User: The target is the molybdopterin synthase catalytic subunit from Alphaproteobacteria.

Target sequence: MITVTVSAGPIDAEAALARFSRTHEEVGAIVHFLGVMRARSAGRALREIWLEHYPGMCERLLSERAQTIARRFAVTQLAVHHRVGRILPGETIVWVAAAAPHRREAFSAAEAMMDYLKTEAPFWKKEVALDGTSWWVAPRARDEAARRRWEEPARAGTVAAAGDS

Starting binder: MLTKKEKAKAPLIRLFENFFKLSKFTPEEIKALEKMFEKKFKEVGYVVKVDLENRKIEILKELEQ

Computed backbone of the complex, before any changes:
């Protein structure tokens, strides 16, 4: 079962986990992760971030990737709740949960989903410093490397992105 | 002409390039994304024409900031 929610309002992770945990007798492991907005980035104190998306498209793309991840790691449930709009330091940006018979698959699915969300997911992040200076943020090289761990180990040719442009 | 403009442009170019790598878009989505990128470039001082299908960004004008 795949659940994707994209919303401007706060994430109630406790309630989300409670709903996610109710149902599956075959589940032996549940993993969940909260991405929290840090008060600093690259040595600068942040006032806020802004996350933009295109409604409908975003949910579709996230759902397609979540389905692929859930099949790959044979998890029984995978859930994503991602915020958009203005987010303040200390607030939860994203909640991801995975349920599987065994812990390795649950951990792998949650991590793979987060690595996708930090790189390929269709969000535009603007960081705003305390002095009002702002800038758009692209995925970092480290985050791209983490995402590539989930590609097939043998061949660069199995990468589905824009190809060898 | 401030470094602010150039610092703001580079991440938008990388985000645009990421969309080539990852995505199958409907025609409606393509038009909307092109407009969204054009608006963001304008916010940072560039009037552009974005052609997502042909993987092109054309800078038409630089605005003073």
């Amino acid at each position: 079962m795949i659940t994707v929610t994209v919303s401007a309002g706060p994430i109630d992770a406790e309630a989300a986990l409670a709903r996610f945990s109710r149902t599956h007798e075959e589940v032996g492991a549940i993993v969940h992760f909260l991405g929290v907005m840090r008060a600093r980035s690259a040595g600068r104190a942040l006032r806020e971030i802004w996350l933009e998306h295109y409604p409908g498209m975003c949910e579709r793309l996230l759902s397609e990737r979540a389905q692929t991840i859930a099949r790959r790691f044979a998890v029984t449930q995978l859930a994503v709740h991602h915020r958009v709009g203005r987010i303040l330091p200390g607030e939860t940006i994203v909640w991801v949960a995975a349920a599987a018979p065994h812990r390795r698959e649950a951990f792998s699915a949650a991590e793979a989903m987060m690595d996708y969300l930090k790189t390929e997911a269709p969000f535009w992040k603007k960081e705003v410093a305390l002095d009002g200076t702002s800038w758009w943020v692209a995925p970092r090289a480290r985050d791209e490397a983490a995402r590539r761990r989930w590609e097939e180990p043998a061949r660069a040719g199995t990468v589905a992105a824009a190809g060898d442009s | 002409m401030l470094t602010k403009k150039e610092k703001a442009k580079a991440p938008l170019i990388r985000l645009f390039e990421n969309f080539f790598k990852l995505s199958k878009f409907t025609p409606e989505e393509i038009k909307a994304l092109e407009k969204m990128f054009e608006k963001k470039f304008k916010e940072v001082g560039y009037v552009v024409k974005v052609d997502l299908e042909n993987r092109k960004i054309e800078i038409l004008k630089e605005l003073e900031q």

None of these binders has been made or tested; all structures and binding effects are predictions.

What would you expect from F37I in the first round?

Reply: Expect much weaker binding. In the starting design, our reference, Phe37 on the binder's second helix rests against the target's Trp124. With isoleucine, no reliable pose emerges. A short, branched side chain probably cannot reach the tryptophan as the ring does.

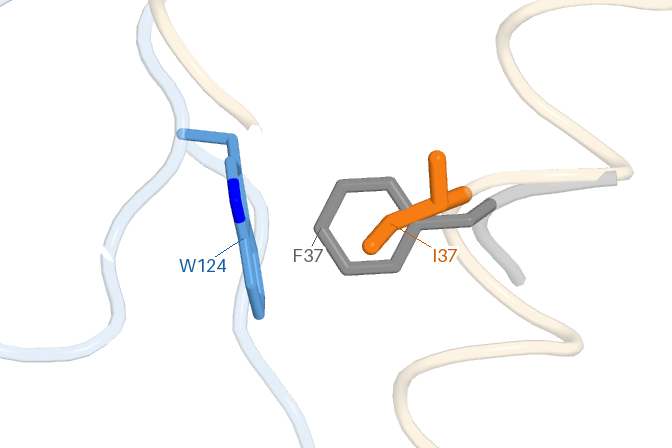
F37I beside the target's Trp124, with the old side chain gray, the new one orange and target residues blue. Only one of the repeated predictions is pictured each time, with dashes for its possible hydrogen bonds; some don't hold up in repeat predictions, and the text doesn't count them.

User: True or false: K21P binds less tightly than the reference.

Reply: True, as predicted. Neither residue at this binder loop position holds a steady target contact, but the pose shifts. Binder Leu15 gains target Trp136, and binder Phe20 gains Glu120 and Ala121, while contacts with the target's Val137, Ala138 and Pro122 are lost. Proline may constrain the loop and reposition the first helix.

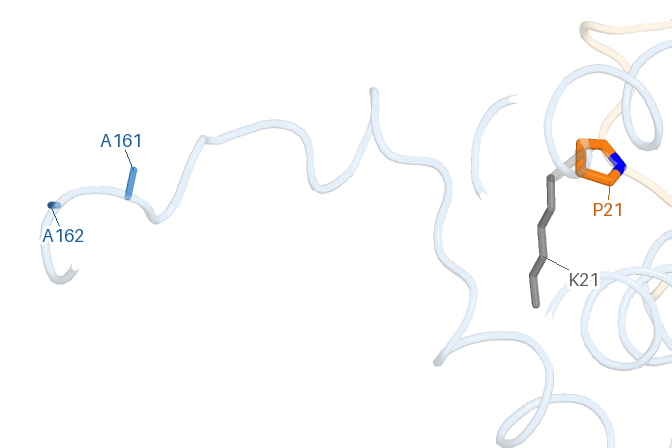
K21P with the target's Ala161 and Ala162.

User: Judge M36L: does binding drop?

Reply: Yes, predicted binding drops. Met36, on the second helix, lies against the target's Tyr54 and Trp124, whereas the leucine variant has no dependable placement. Flexible methionine may fit these rings better than a branched chain.

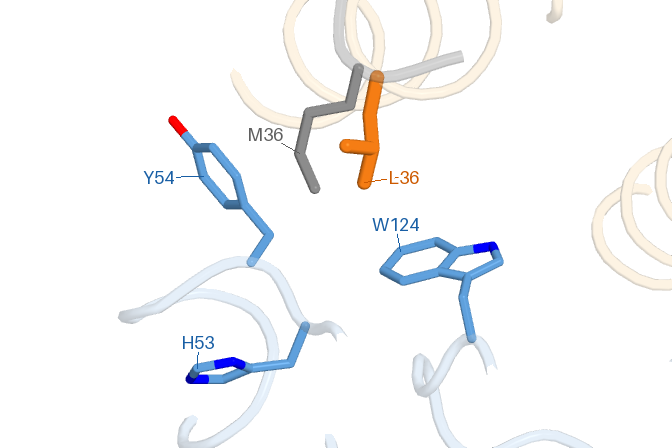
M36L with the target's His53, Tyr54 and Trp124.

User: Is K40R better, worse or the same?

Reply: Worse, by prediction. Lys40, on the second helix, forms a salt bridge with target Glu52 and leans on Trp124 and Trp136. Arginine keeps the bridge and Trp136 but loses Trp124, and binder Glu43 loses its salt bridge to target Lys126. Charge alone seems insufficient here.

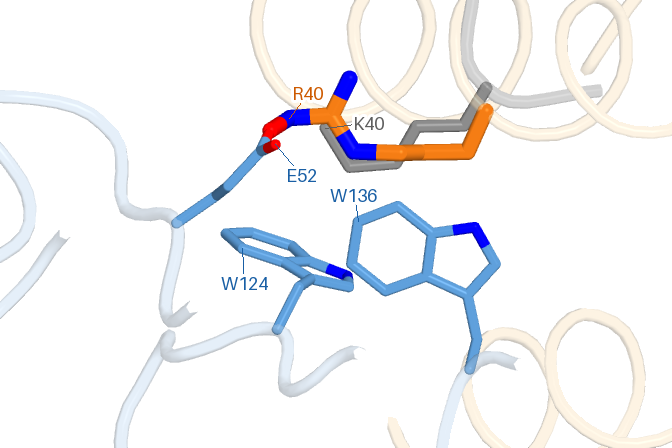
K40R with the target's Glu52, Trp124 and Trp136.

User: Choose a label for L12R: beneficial, detrimental or neutral.

Reply: Strongly detrimental in the prediction. Leu12, on the first helix, sits against target Trp136, and arginine leaves the docking uncertain. A long, charged side chain is probably a poor replacement for that nonpolar contact.

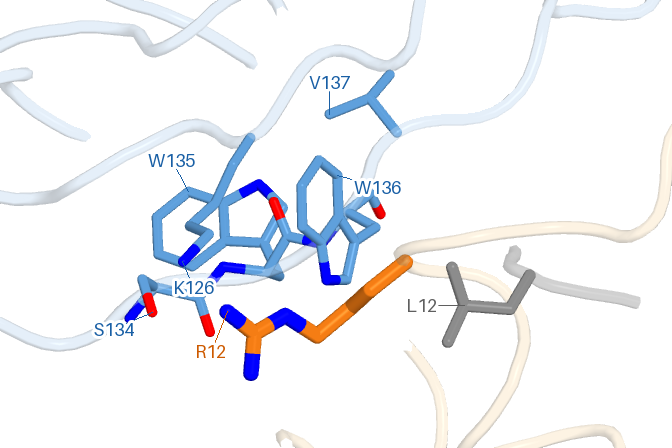
L12R laid onto the earlier design's pose, with the target's Lys126 and Ser134 through Val137.

User: What would you expect from F37M?

Reply: Expect roughly unchanged binding. Methionine touches target Trp124 just as phenylalanine does, so an aromatic ring appears optional if the side chain is nonpolar and long enough. The reference keeps Phe37.

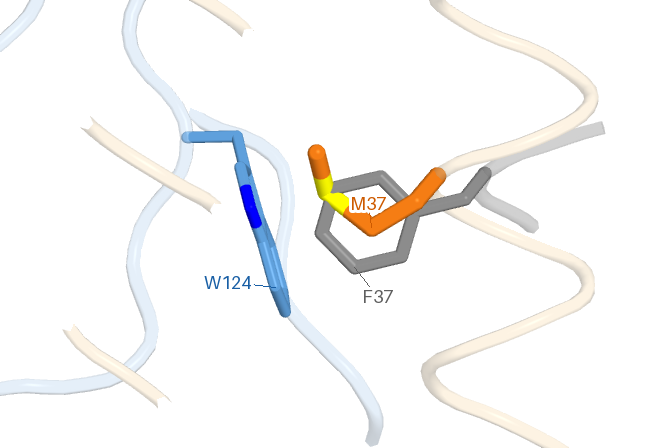
F37M beside the target's Trp124.

User: True or false: P11F weakens binding.

Reply: True, it is predicted to bind far less tightly. Pro11, on the first helix, nestles against the target's Trp136 and Val137. Phenylalanine yields no trustworthy pose, perhaps because its ring is too large for so close an approach.

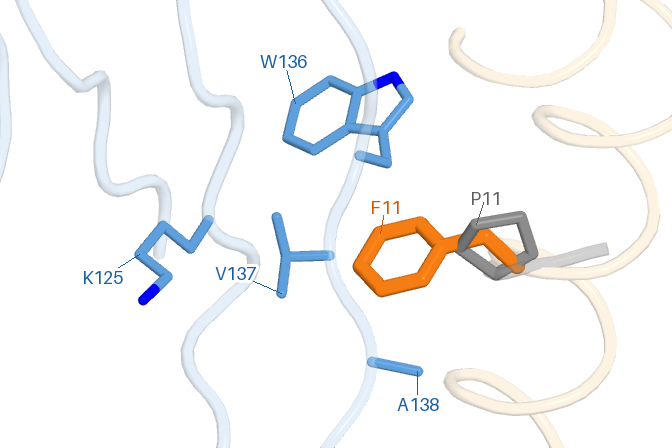
P11F laid onto the earlier design's pose, with the target's Lys125, Trp136, Val137 and Ala138.

User: Does binding drop with K24E?

Reply: Yes, modelled binding falls. Lys24, in the binder's loop, makes a backbone hydrogen bond with target Arg60, and the glutamate variant cannot be placed with confidence. Glutamate could in principle keep that bond, so the contacts do not explain the loss.

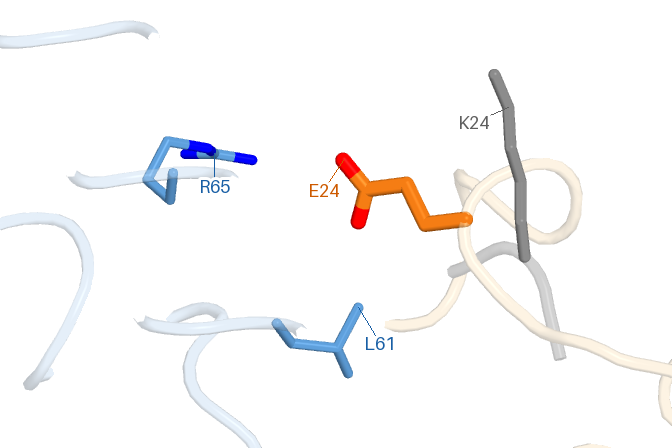
K24E with the target's Leu61 and Arg65.

User: Is L12Q better, worse or the same as the reference?

Reply: Much worse, as computed. Leucine's contact with target Trp136 again gives way to an uncertain pose. Glutamine is uncharged, which suggests that polarity itself is unwelcome here.

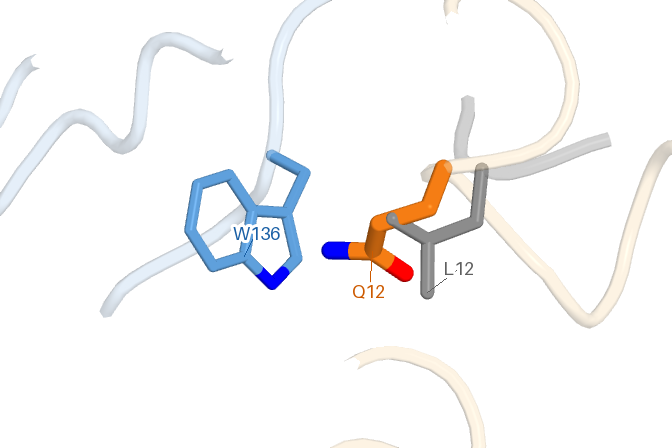
L12Q laid onto the earlier design's pose, beside the target's Trp136.

User: Which label fits L33F?

Reply: Detrimental, according to the prediction. Leu33, on the second helix, contacts the target's Met57 and Trp124, while phenylalanine gives no settled arrangement. Both are hydrophobic, so extra bulk is the likelier problem.

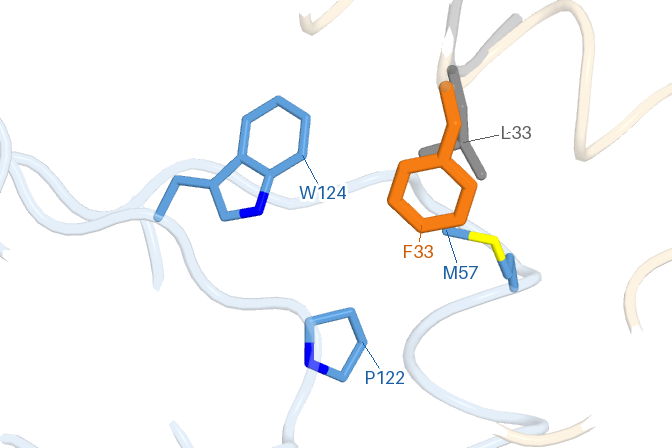
L33F with the target's Met57, Pro122 and Trp124.

User: What would you expect if the substitution were L12H?

Reply: Expect far weaker binding. Histidine might seem able to stack on target Trp136, where leucine rests, but no convincing complex forms. All the replacements here are more polar than leucine, pointing to a need for a greasy side chain.

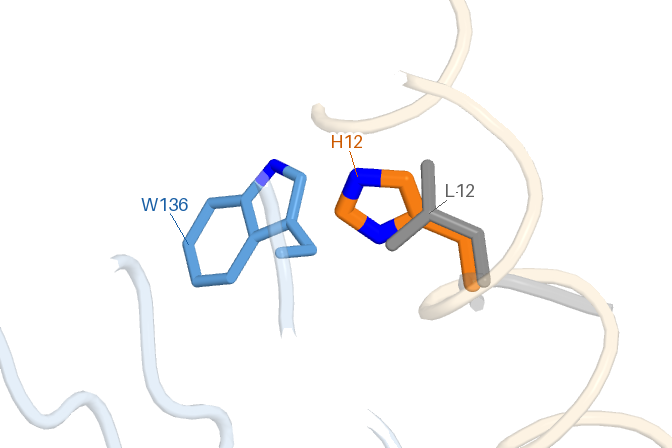
L12H laid onto the earlier design's pose, beside the target's Trp136.

User: True or false: E29I binds less tightly than the reference.

Reply: True, and the predicted loss is large. Glu29, on the second helix, lies along the target's Tyr54 and Met57 and forms a salt bridge with Arg60. Isoleucine cannot supply that charge, a plausible reason why its pose is unreliable.

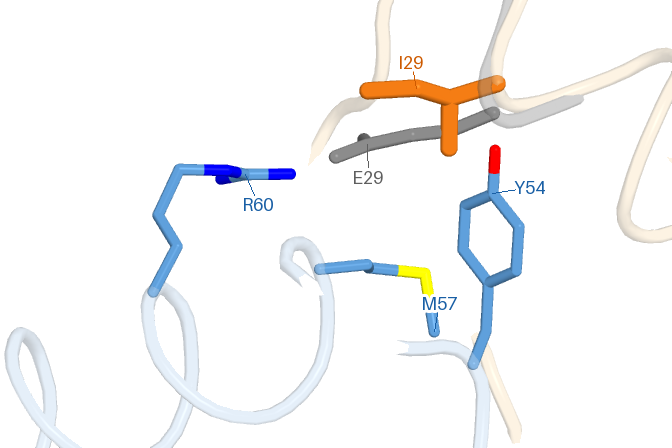
E29I laid onto the earlier design's pose, with the target's Tyr54, Met57 and Arg60.

User: Judge E29R: does binding drop?

Reply: Yes, predicted binding drops sharply, with no dependable pose. Where glutamate pairs with target Arg60, arginine would bring a like charge, probably turning attraction into repulsion.

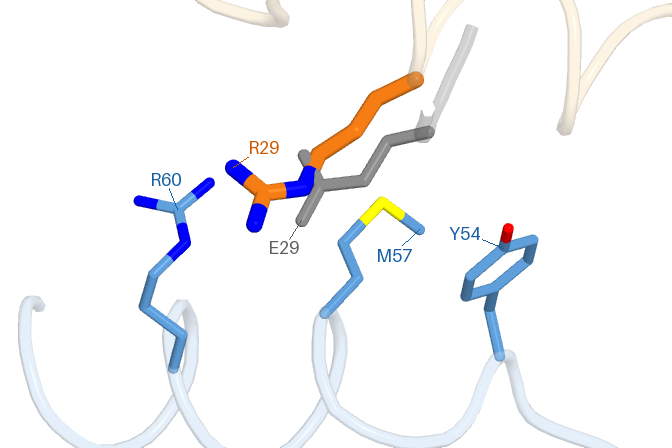
E29R with the target's Tyr54, Met57 and Arg60.

User: Does the F37L round come out better, worse or the same?

Reply: Predicted binding is worse, though the loss is smaller than with isoleucine. Phenylalanine's contact with target Trp124 gives way to uncertain docking. Methionine is tolerated while both shorter, branched residues suffer, so reach and shape seem to matter.

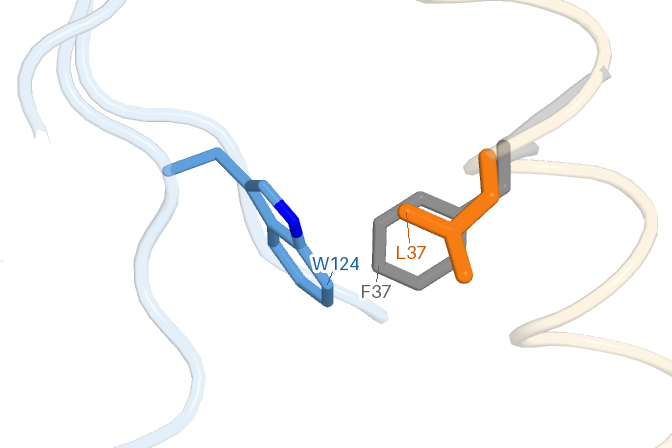
F37L beside the target's Trp124.

User: Is E29M beneficial, detrimental or neutral?

Reply: Strongly detrimental, by prediction, and the binder's placement is unclear. Methionine is long enough to lie along the target's Tyr54 and Met57 as glutamate does, but cannot form the salt bridge with Arg60. That strengthens the case for negative charge.

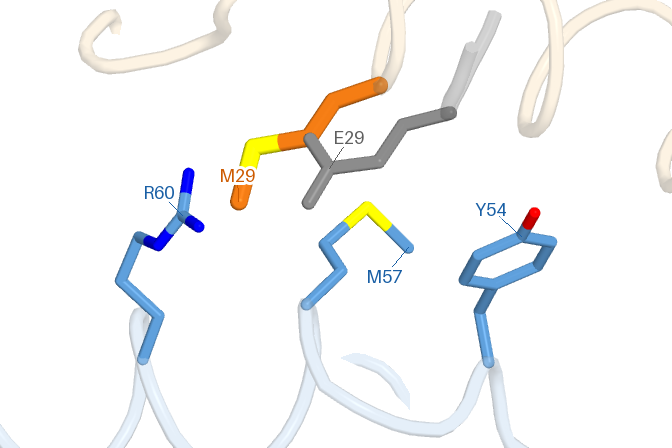
E29M with the target's Tyr54, Met57 and Arg60.

User: What would you expect from K40L?

Reply: Expect weaker binding. Leucine could suit the target's Trp124 and Trp136, but cannot pair with Glu52 as lysine does, and no firm pose results. Taken with arginine, this suggests that both lysine's slender chain and its charge count.

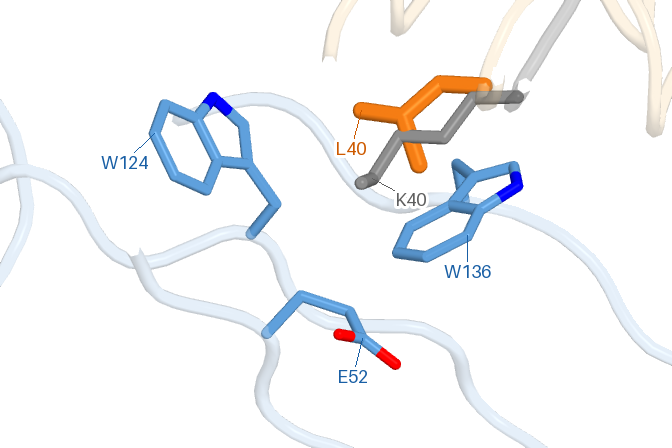
K40L with the target's Glu52, Trp124 and Trp136.

User: True or false: L15N binds less tightly than the reference.

Reply: False; it is predicted to bind far more tightly. Leu15, on the first helix, only touches target Ala138. Asparagine keeps that contact, adds Trp124 and hydrogen-bonds to the backbone of Val137. Its amide probably satisfies an exposed backbone group, which leucine cannot do. This variant becomes the reference.

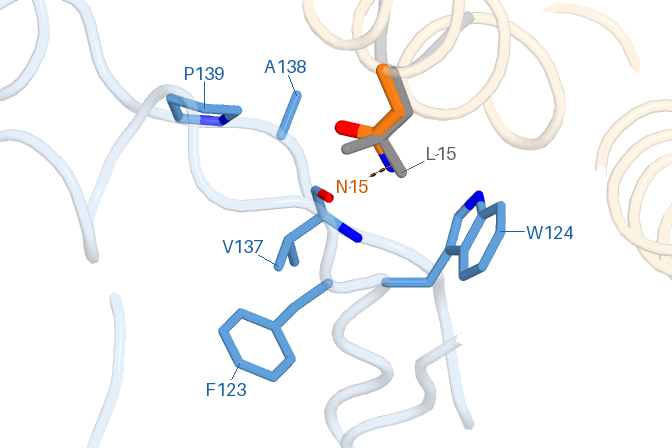
L15N with the target's Phe123, Trp124, Val137, Ala138 and Pro139.

User: Does binding drop when E29D is added to that reference?

Reply: Yes, computed binding drops. Aspartate keeps the salt bridge with target Arg60 and the Met57 contact, but loses Tyr54. Binder Asn15 also loses target Trp124, and binder Phe25 trades Met57 for Leu61. Charge appears to preserve the pose, while glutamate's extra length improves the fit.

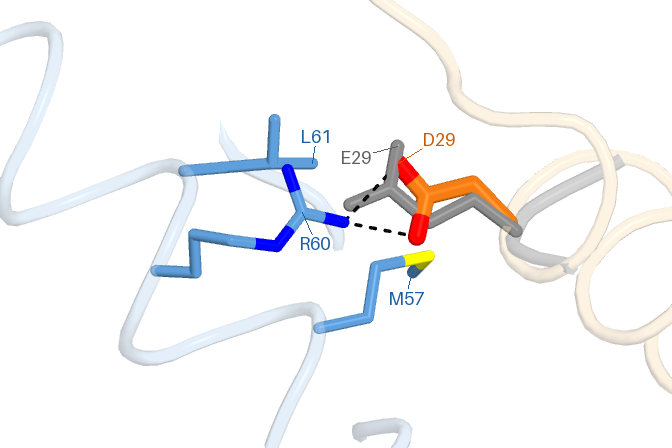
E29D with the target's Met57, Arg60 and Leu61, the old binder laid onto the new pose.

User: Is N18K better, worse or the same as the reference?

Reply: Better, as predicted. Asn18, on the first helix, only grazes the target's Pro139 and Glu144. Lysine hydrogen-bonds to the backbone of Ala121 and Phe123, probably because its long chain carries the amine to their carbonyls. Binder Phe25 also gains target Leu61. The apparent costs are that binder Leu22 leaves target Glu120 and binder Lys24 comes near the like-charged Arg65. The substitution is kept.

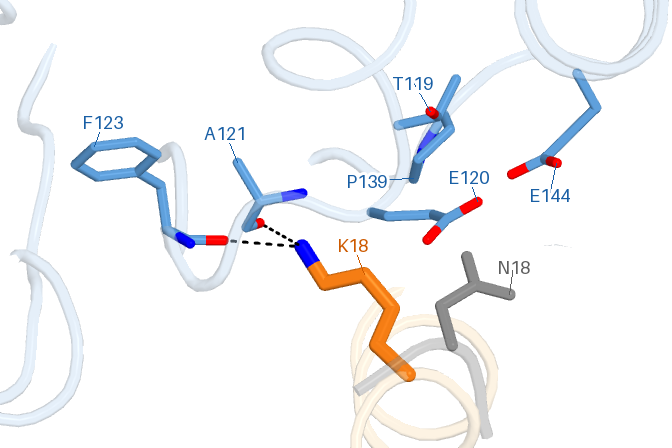
N18K with the target's Thr119, Glu120, Ala121, Phe123, Pro139 and Glu144.

User: Which design is best overall, and what does this target want?

Reply: The best design carries L15N and N18K. It has a confidently modelled interface and is predicted to bind far better than the starting binder.

Final binder: MLTKKEKAKAPLIRNFEKFFKLSKFTPEEIKALEKMFEKKFKEVGYVVKVDLENRKIEILKELEQ

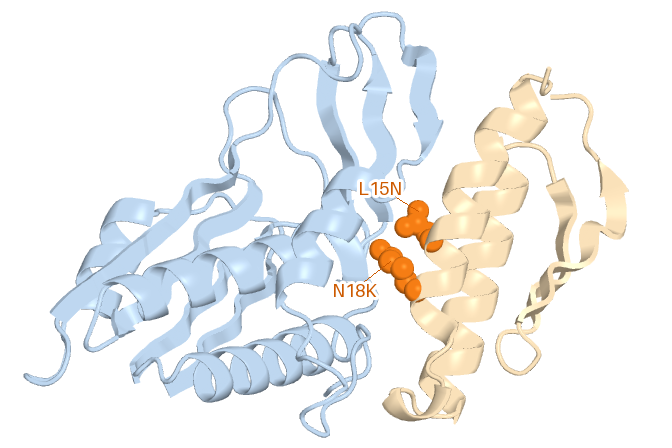
The whole final complex, with the target pale blue, the binder pale orange and side chains that differ from the start as orange spheres.

The predictions favor a closely fitted nonpolar surface over the target's Tyr54, Met57, Trp124 and Trp136. On the binder, that means compact Pro11, hydrophobic Leu12, Leu33, flexible Met36, and phenylalanine or methionine at 37. Phe19 and Phe25 add packing, though neither is varied here.

They also favor charges of the right length: binder Glu29 for target Arg60 and binder Lys40 for Glu52, alongside the untested pairing of binder Glu43 with Lys126. The predicted gains come from polar side chains that reach the target's backbone, Asn15 to Val137 and Lys18 to Ala121 and Phe123.

They argue against larger rings at binder positions 11 and 33, polar residues at 12, short branched chains at 36 and 37, proline at 21 and glutamate at 24. At 29 and 40, even substitutions that keep the charge weaken predicted binding.